User: The target is a CdiI immunity protein domain-containing protein: MSLELPPEGEPVGFRPSDLPHHATDPGVEAFFRYALSHEFVRDLPEYRADTRRVGPVFGRHLREAFEYLLRERPCDVIDWSRLTRVAFEDEARLYDYLRGVFDHLFGDRPEPPVPPDPEAPPPDWVDLLWS
The starting design is an 87-residue minibinder: MSEEEEEEEEEELEEQARRRMLIPMIYTELQRLIDALRELGRRLRRLGGEDPEIKEMLREVEEGIRIAQEGQKIVREEREEDKRRSQ

Predicted starting complex, target first:
């Protein structure tokens, strides 16, 4: 029986539904979940071209979602890992990376930032989650 | 071209940009399935990896993983072929 109530107090962590435009543009969550996954993050230059030229409204929705993330910093490393399956060592590295992605997609950074190596051992906090 | 026709074309291009997530989506969801099957396999081994019935379940888990990986290969090959055509 799992009728246990959630812990009293604040909800823990960030949810994809917190992203701007989530309710009206399903591509926003899909971009974060799939285009920023380990498997496809190297294709960011292709997505850059799409969001600037093919779908500028979609691009604006993404830009606003990134601005929200960078301004409010609502994701910790656990939340980001849950969403993208990319595990950052700490929040400073996560948000430095997100700034780099933003600058590549919407600004003048010529190359996408490098995400954590998927072949490297995961950060220590990953094991603590499962204990 | 009328204003309505321009708006419809723009909306179709917007949807085209969003649809470029389809291959990443399929690949990633297959990876999630593979990861779940691997976890199931680990749990079955802990329950009794020497038990003949559990060994049969483990073979089925490994077959499921292999099928999902073949699906990933197919989608990846389609993506790489599309990249060659656009270069």
């Amino acid at each position: 029986m799992s009728l246990e109530l959630p812990p009293e107090g604040e909800p823990v962590g960030f949810r994809p539904s917190d992203l701007p435009h989530h309710a009206t543009d399903p591509g926003v969550e899909a971009f974060f979940r799939y285009a920023l996954s380990h498997e496809f993050v190297r294709d960011l230059p292709e997505y850059r071209a799409d969001t600037r030229r093919v779908g500028p409204v979609f691009g604006r929705h993404l830009r606003e979602a990134f601005e929200y993330l960078l301004r409010e910093r609502p994701c910790d490393v656990i939340d980001w890992s849950r969403l993208t399956r990319v595990a950052f060592e700490d929040e400073a590295r996560l948000y430095d990376y997100l700034r780099g992605v933003f600058d590549h997609l919407f600004g003048d950074r010529p190359e996408p930032p490098v995400p954590p190596d998927p072949e490297a051992p995961p950060p220590d906090w990953v094991d603590l989650l499962w204990s | 071209m009328s204003e309505e026709e321009e708006e419809e074309e723009e909306e179709e291009l917007e949807e085209q940009a969003r649809r470029r997530m389809l291959i990443p989506m399929i690949y990633t969801e297959l990876q999630r399935l593979i990861d779940a099957l691997r976890e199931l396999g680990r749990r079955l081994r802990r329950l009794g990896g020497e038990d003949p019935e559990i060994k049969e379940m483990l073979r089925e888990v490994e077959e499921g993983i292999r099928i999902a990986q073949e699906g990933q290969k197919i989608v990846r090959e389609e993506r790489e072929e599309d990249k060659r055509r656009s270069q």
How does it sit on the target?

Reply: Its first helix makes most of the contacts. Binder M21 lies among target A30, F31, A35 and Y47, with nearby turns covering target V54, Y34 and F40. From the second helix, R79 and K83 form salt bridges with target D43. All structures and binding outcomes here are computed predictions, not measurements.

User: What happens with E14Q, M21L and E29G together?

Reply: Binder E14 hydrogen-bonds to the backbone of target V57 and F58, M21 occupies that hydrophobic patch, and E29 hydrogen-bonds to target Y34. Predicted binding is greatly reduced, so the start remains the template, meaning the best design so far. The mutant has no reliable placement, and no single mutation can be blamed.

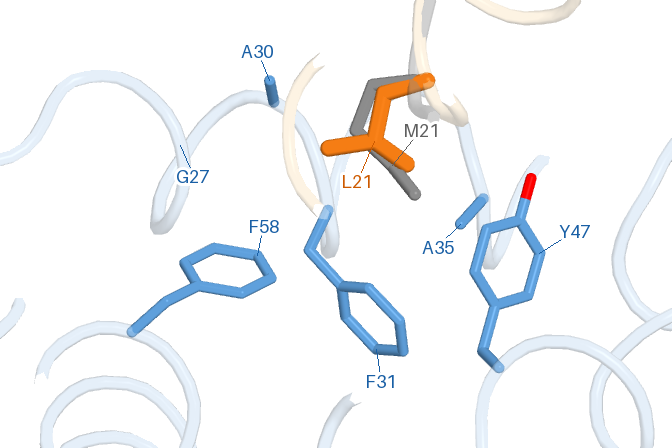
M21L, with the old side chain gray, the new one orange, and target residues including F31, A35 and Y47 blue. In every panel, a dashed line is a polar contact in that particular model; the description keeps to bonds found in a majority of the models.

User: And L13V alone?

Reply: Binder L13 rests against target V54. The modelled interaction gets weaker. Valine still touches V54, but it is shorter and branches near the backbone, which probably suits this helical site less well.

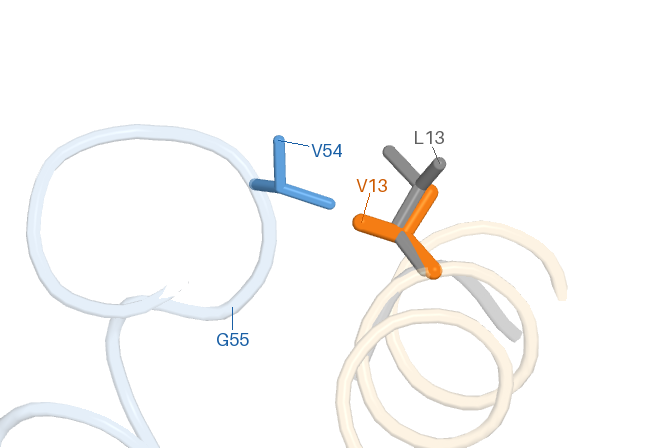
L13V beside target V54 and G55.

User: What about Y27F?

Reply: Binder Y27 lies against target E39 and F40. Predicted binding is improved, and this mutant becomes the template. Phenylalanine keeps both contacts, while binder R79 gains a hydrogen bond to the backbone of target E39. The ring seems sufficient, and removing its hydroxyl may make it easier to bury.

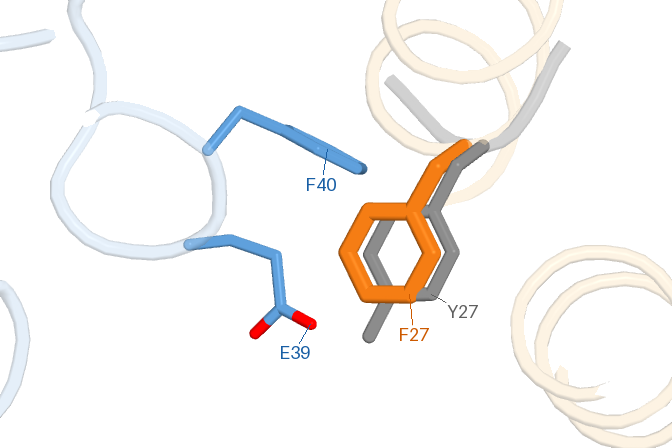
Y27F beside target E39 and F40.

User: What does E6R do?

Reply: Binder E6, early in the first helix, has no lasting target contact. Predicted binding is reduced. Arginine makes none either. Elsewhere, binder R79 loses its new hydrogen bond and K83 gains a salt bridge to target E46, but the contacts offer no clear explanation.

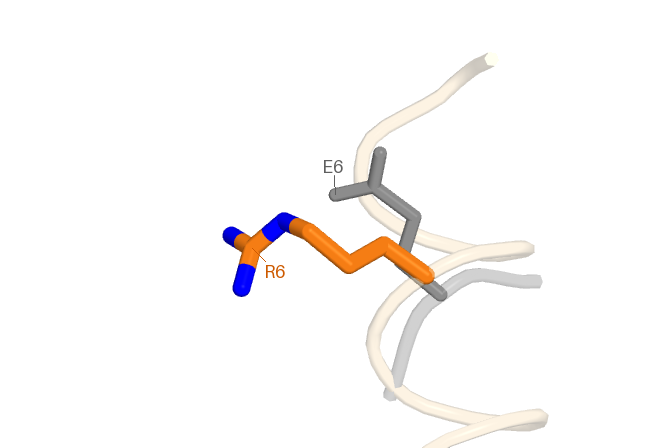
E6R, with no target residue close enough to draw.

User: How does M25F fare?

Reply: Binder M25 leans on target Y34. This mutation weakens the modelled interaction. Phenylalanine also reaches Y34, though a rigid ring may fit there less comfortably than a flexible chain.

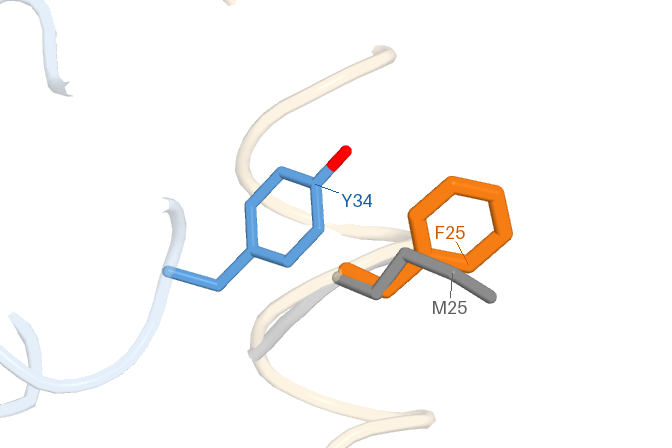
M25F beside target Y34.

User: What about R18P with K83R?

Reply: Binder R18 forms a salt bridge with target D25 and touches G27 and F58, while binder K83 pairs with target D43 and touches E46. Predicted binding is reduced. R83 keeps the D43 bridge but approaches the positive target R42. P18 makes no steady contact, and binder E14 loses its hydrogen bonds to the target backbone. Lost contacts, helix distortion by proline and charge repulsion could each contribute.

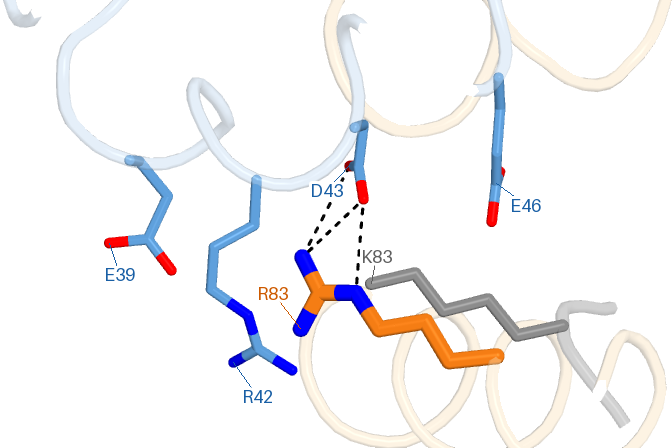
K83R near target R42, D43 and E46.

User: And L13V, R20N and R79L?

Reply: Binder L13 touches target V54, R20 lies against target Y47 and pairs with D50, and R79 bridges target E39 and D43 while touching F40. The modelled interaction gets much weaker. V13 only grazes the target, N20 hydrogen-bonds with target Y47 and R53, and L79 retains just F40. Losing the salt bridges probably adds to the cost already seen for L13V.

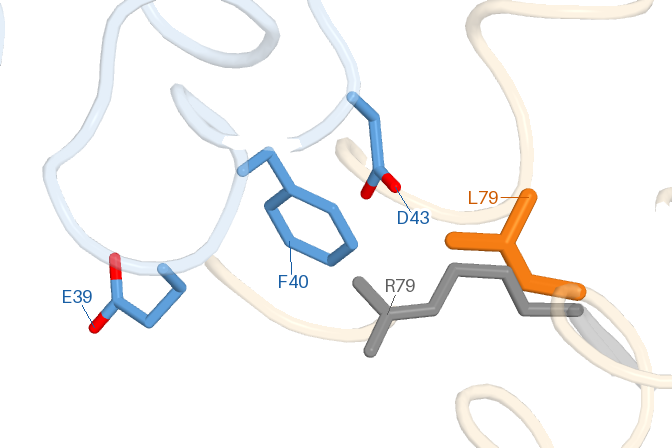
R79L near target E39, F40 and D43.

User: What happens with A17V and F27Y?

Reply: Binder A17 brushes target D50, V54, G55 and F58, and F27 rests on target E39 and F40. Predicted binding is essentially unchanged, so the template stays. V17 sits more firmly against D50, V54 and F58, while Y27 keeps the ring's contacts. Since tyrosine was less favorable earlier, valine may be offsetting its cost.

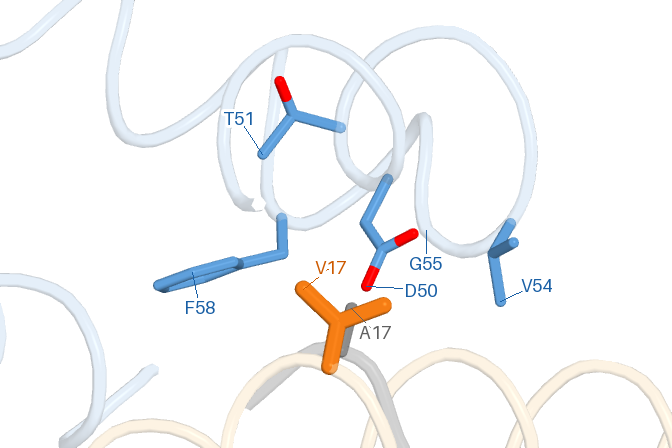
A17V near target D50, V54 and F58.

User: How about R20E, M25Y and D35E?

Reply: Binder R20 pairs with target D50, M25 touches target Y34, and D35 pairs with target R85. Predicted binding is sharply reduced, and no dependable pose emerges. Repulsion between E20 and target D50 is a plausible cause, though a ring at binder position 25 was also unfavorable before.

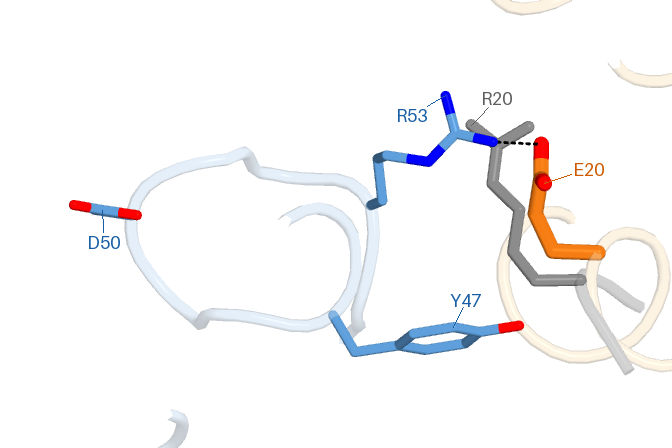
R20E near target Y47, D50 and R53.

User: What do M21S and E29A do?

Reply: Binder M21 nestles among target A30, F31, A35 and Y47, and E29 hydrogen-bonds to target Y34. The modelled interaction becomes far weaker, with no trustworthy placement. Small, polar serine probably leaves the hydrophobic patch unfilled, and alanine cannot supply the side-chain hydrogen bond. Their effects cannot be separated.

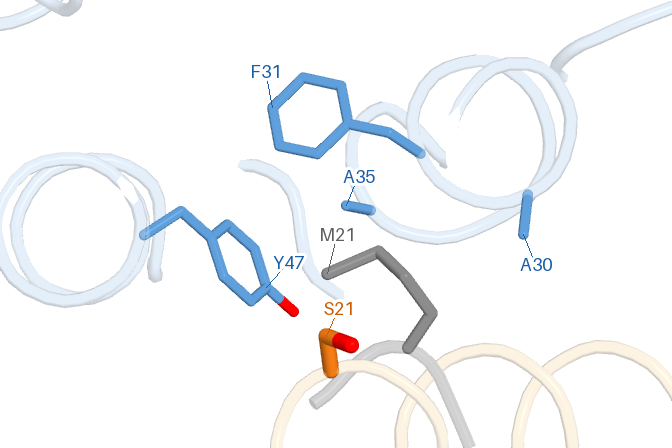
M21S among target A30, F31, A35 and Y47.

User: And L13E, M25E and F27W?

Reply: Binder L13 covers target V54, M25 covers target Y34, and F27 covers target E39 and F40. There is a large reduction in predicted binding, and the pose is too uncertain to assign contacts. Glutamates may be costly to bury against this partly hydrophobic, partly acidic surface, and tryptophan may be too bulky.

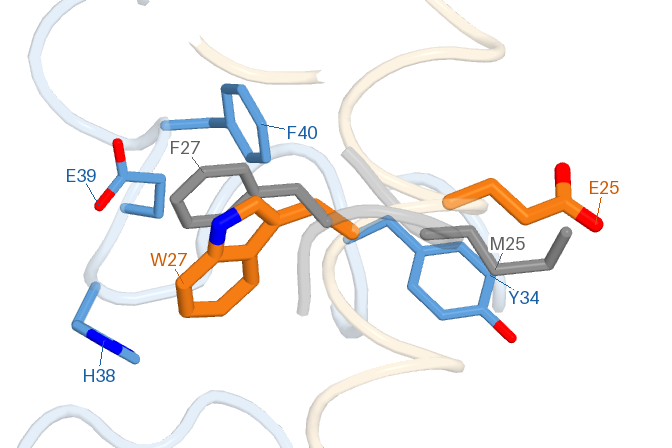
F27W and M25E near target Y34, E39 and F40.

User: What about P24A with E39F?

Reply: Binder P24 sits against target Y34 and F40, while the binder's own E39 has no steady partner. Predicted binding is improved, and both mutations enter the template. A24 keeps proline's contacts, and F39 reaches target P6, P7 and W130. The pose shifts: binder L13 moves from target V54 to R53, and E14 loses its hydrogen bond to target V57. Alanine may regularize the helix while phenylalanine adds a hydrophobic anchor, but neither is tested alone.

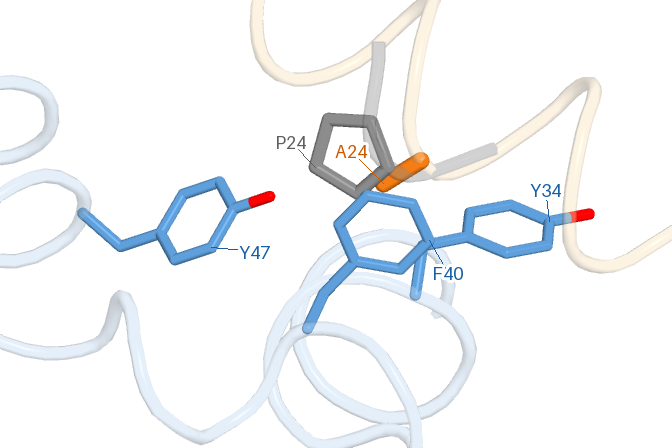
P24A near target Y34, F40 and Y47.

User: How do L13M and F27S fare?

Reply: Binder L13 now touches target R53, and F27 still lies on target E39 and F40. The modelled interaction gets weaker. M13 keeps its partner, and S27 hydrogen-bonds to E39 while touching F40. Farther along, binder R38 loses a salt bridge to target E4, and binder R42 leaves target W130. The hydrogen bond may not repay the loss of the ring, although L13M could contribute.

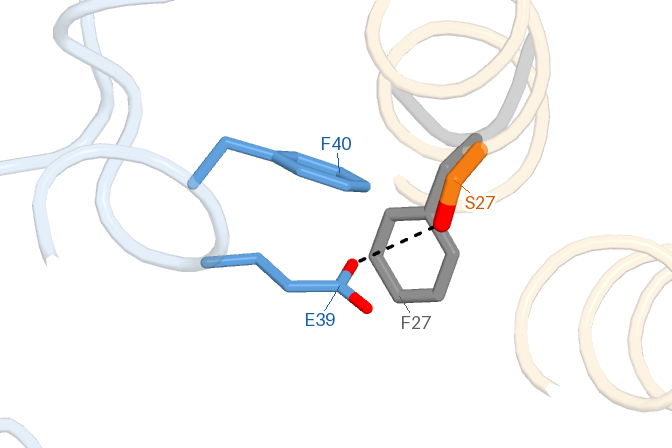
F27S beside target E39 and F40.

User: What happens with R18P and F39E?

Reply: Binder R18 has no lasting contact in this pose, while F39 meets target P6, P7 and W130. Predicted binding is greatly reduced. Neither new residue holds a target contact, and binder L13, R38 and R42 lose contacts too. This fits an anchoring role for F39, but proline could also disrupt the helix without touching the target.

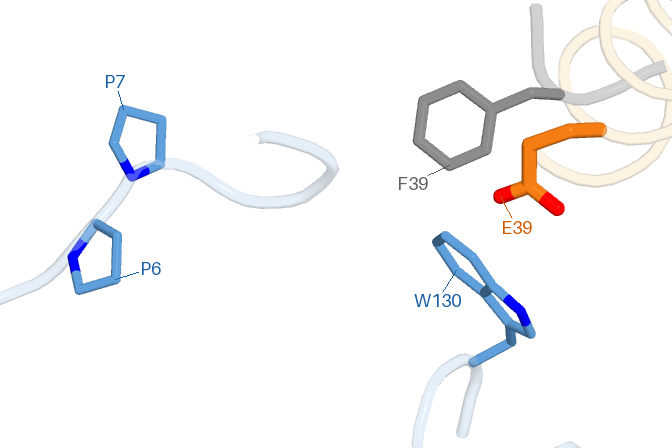
F39E near target P6, P7 and W130.

User: And M25K, R32D and V75A?

Reply: Binder M25 touches target Y34, R32 sits near the like-charged target R33, and V75, on the second helix, has no steady target contact. The modelled interaction gets stronger, so all three are carried forward. K25 still lies on Y34, D32 forms a salt bridge with target R85, and A75 stays off the interface. Binder M21 also regains target A35, though F39 loses target P6. Replacing repulsion with attraction at position 32 is a likely reason, but its share is not isolated.

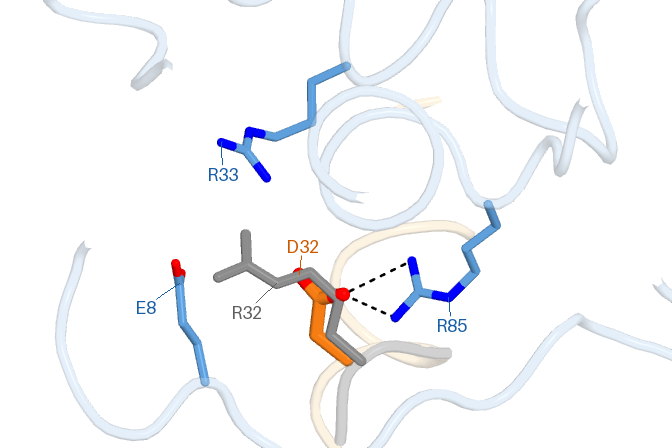
R32D near target E8, R33 and R85.

User: What does D32W do?

Reply: Binder D32 pairs with target R85. Predicted binding is reduced by a wide margin. Tryptophan lies against target R82 and R85 but cannot form the salt bridge, and binder M21 and Q31 lose contact with target A35 and S2, respectively. This basic patch appears to prefer negative charge to bulk.

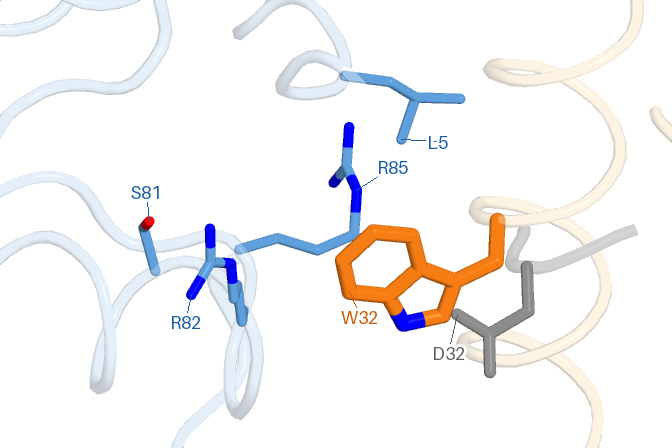
D32W near target R82 and R85.

User: Which design comes out best overall?

Reply: The template carrying P24A, M25K, Y27F, R32D, E39F and V75A. Its predicted binding is greatly improved over the start, and its interface is modelled with confidence.
Its sequence is: MSEEEEEEEEEELEEQARRRMLIAKIFTELQDLIDALRFLGRRLRRLGGEDPEIKEMLREVEEGIRIAQEGQKIAREEREEDKRRSQ

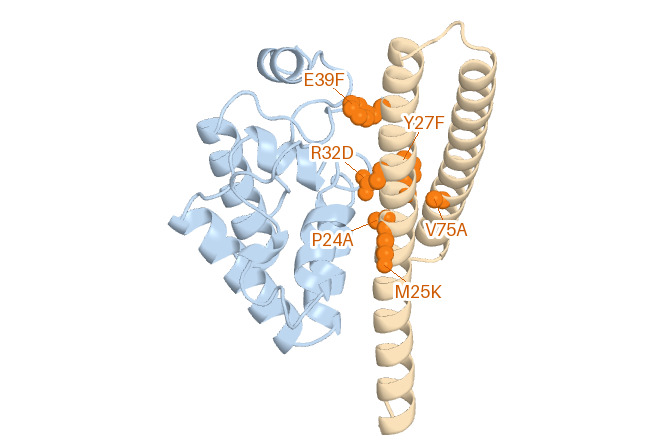
The final complex, with the target pale blue, the binder pale orange, and side chains that differ from the start as orange spheres.

User: What does this target want from a binder?

Reply: The predictions favor a long helix with hydrophobic side chains along one face: M21 against target F31, Y34, A35 and Y47, A24 and F27 around target F40, and F39 by target P7. Single mutations support phenylalanine over tyrosine at binder position 27 and, in the earlier pose, leucine over valine at 13. Support for 21, 24 and 39 comes from combined mutants. Beside target Y34, they favor a flexible methionine or lysine at 25, with binder E29 supplying a hydrogen bond.

Around these contacts, they favor complementary charges: binder D32 and D35 facing target R85, binder R20 facing target D50, and binder R76, R79 and K83 facing the acidic patch of target E39 and D43. They argue against aromatic rings at binder position 25 and tryptophan at 32. With less certainty, because the mutations came in groups, they also disfavor proline at 18, serine at 21 or 27, and removing the arginines at 20 and 79.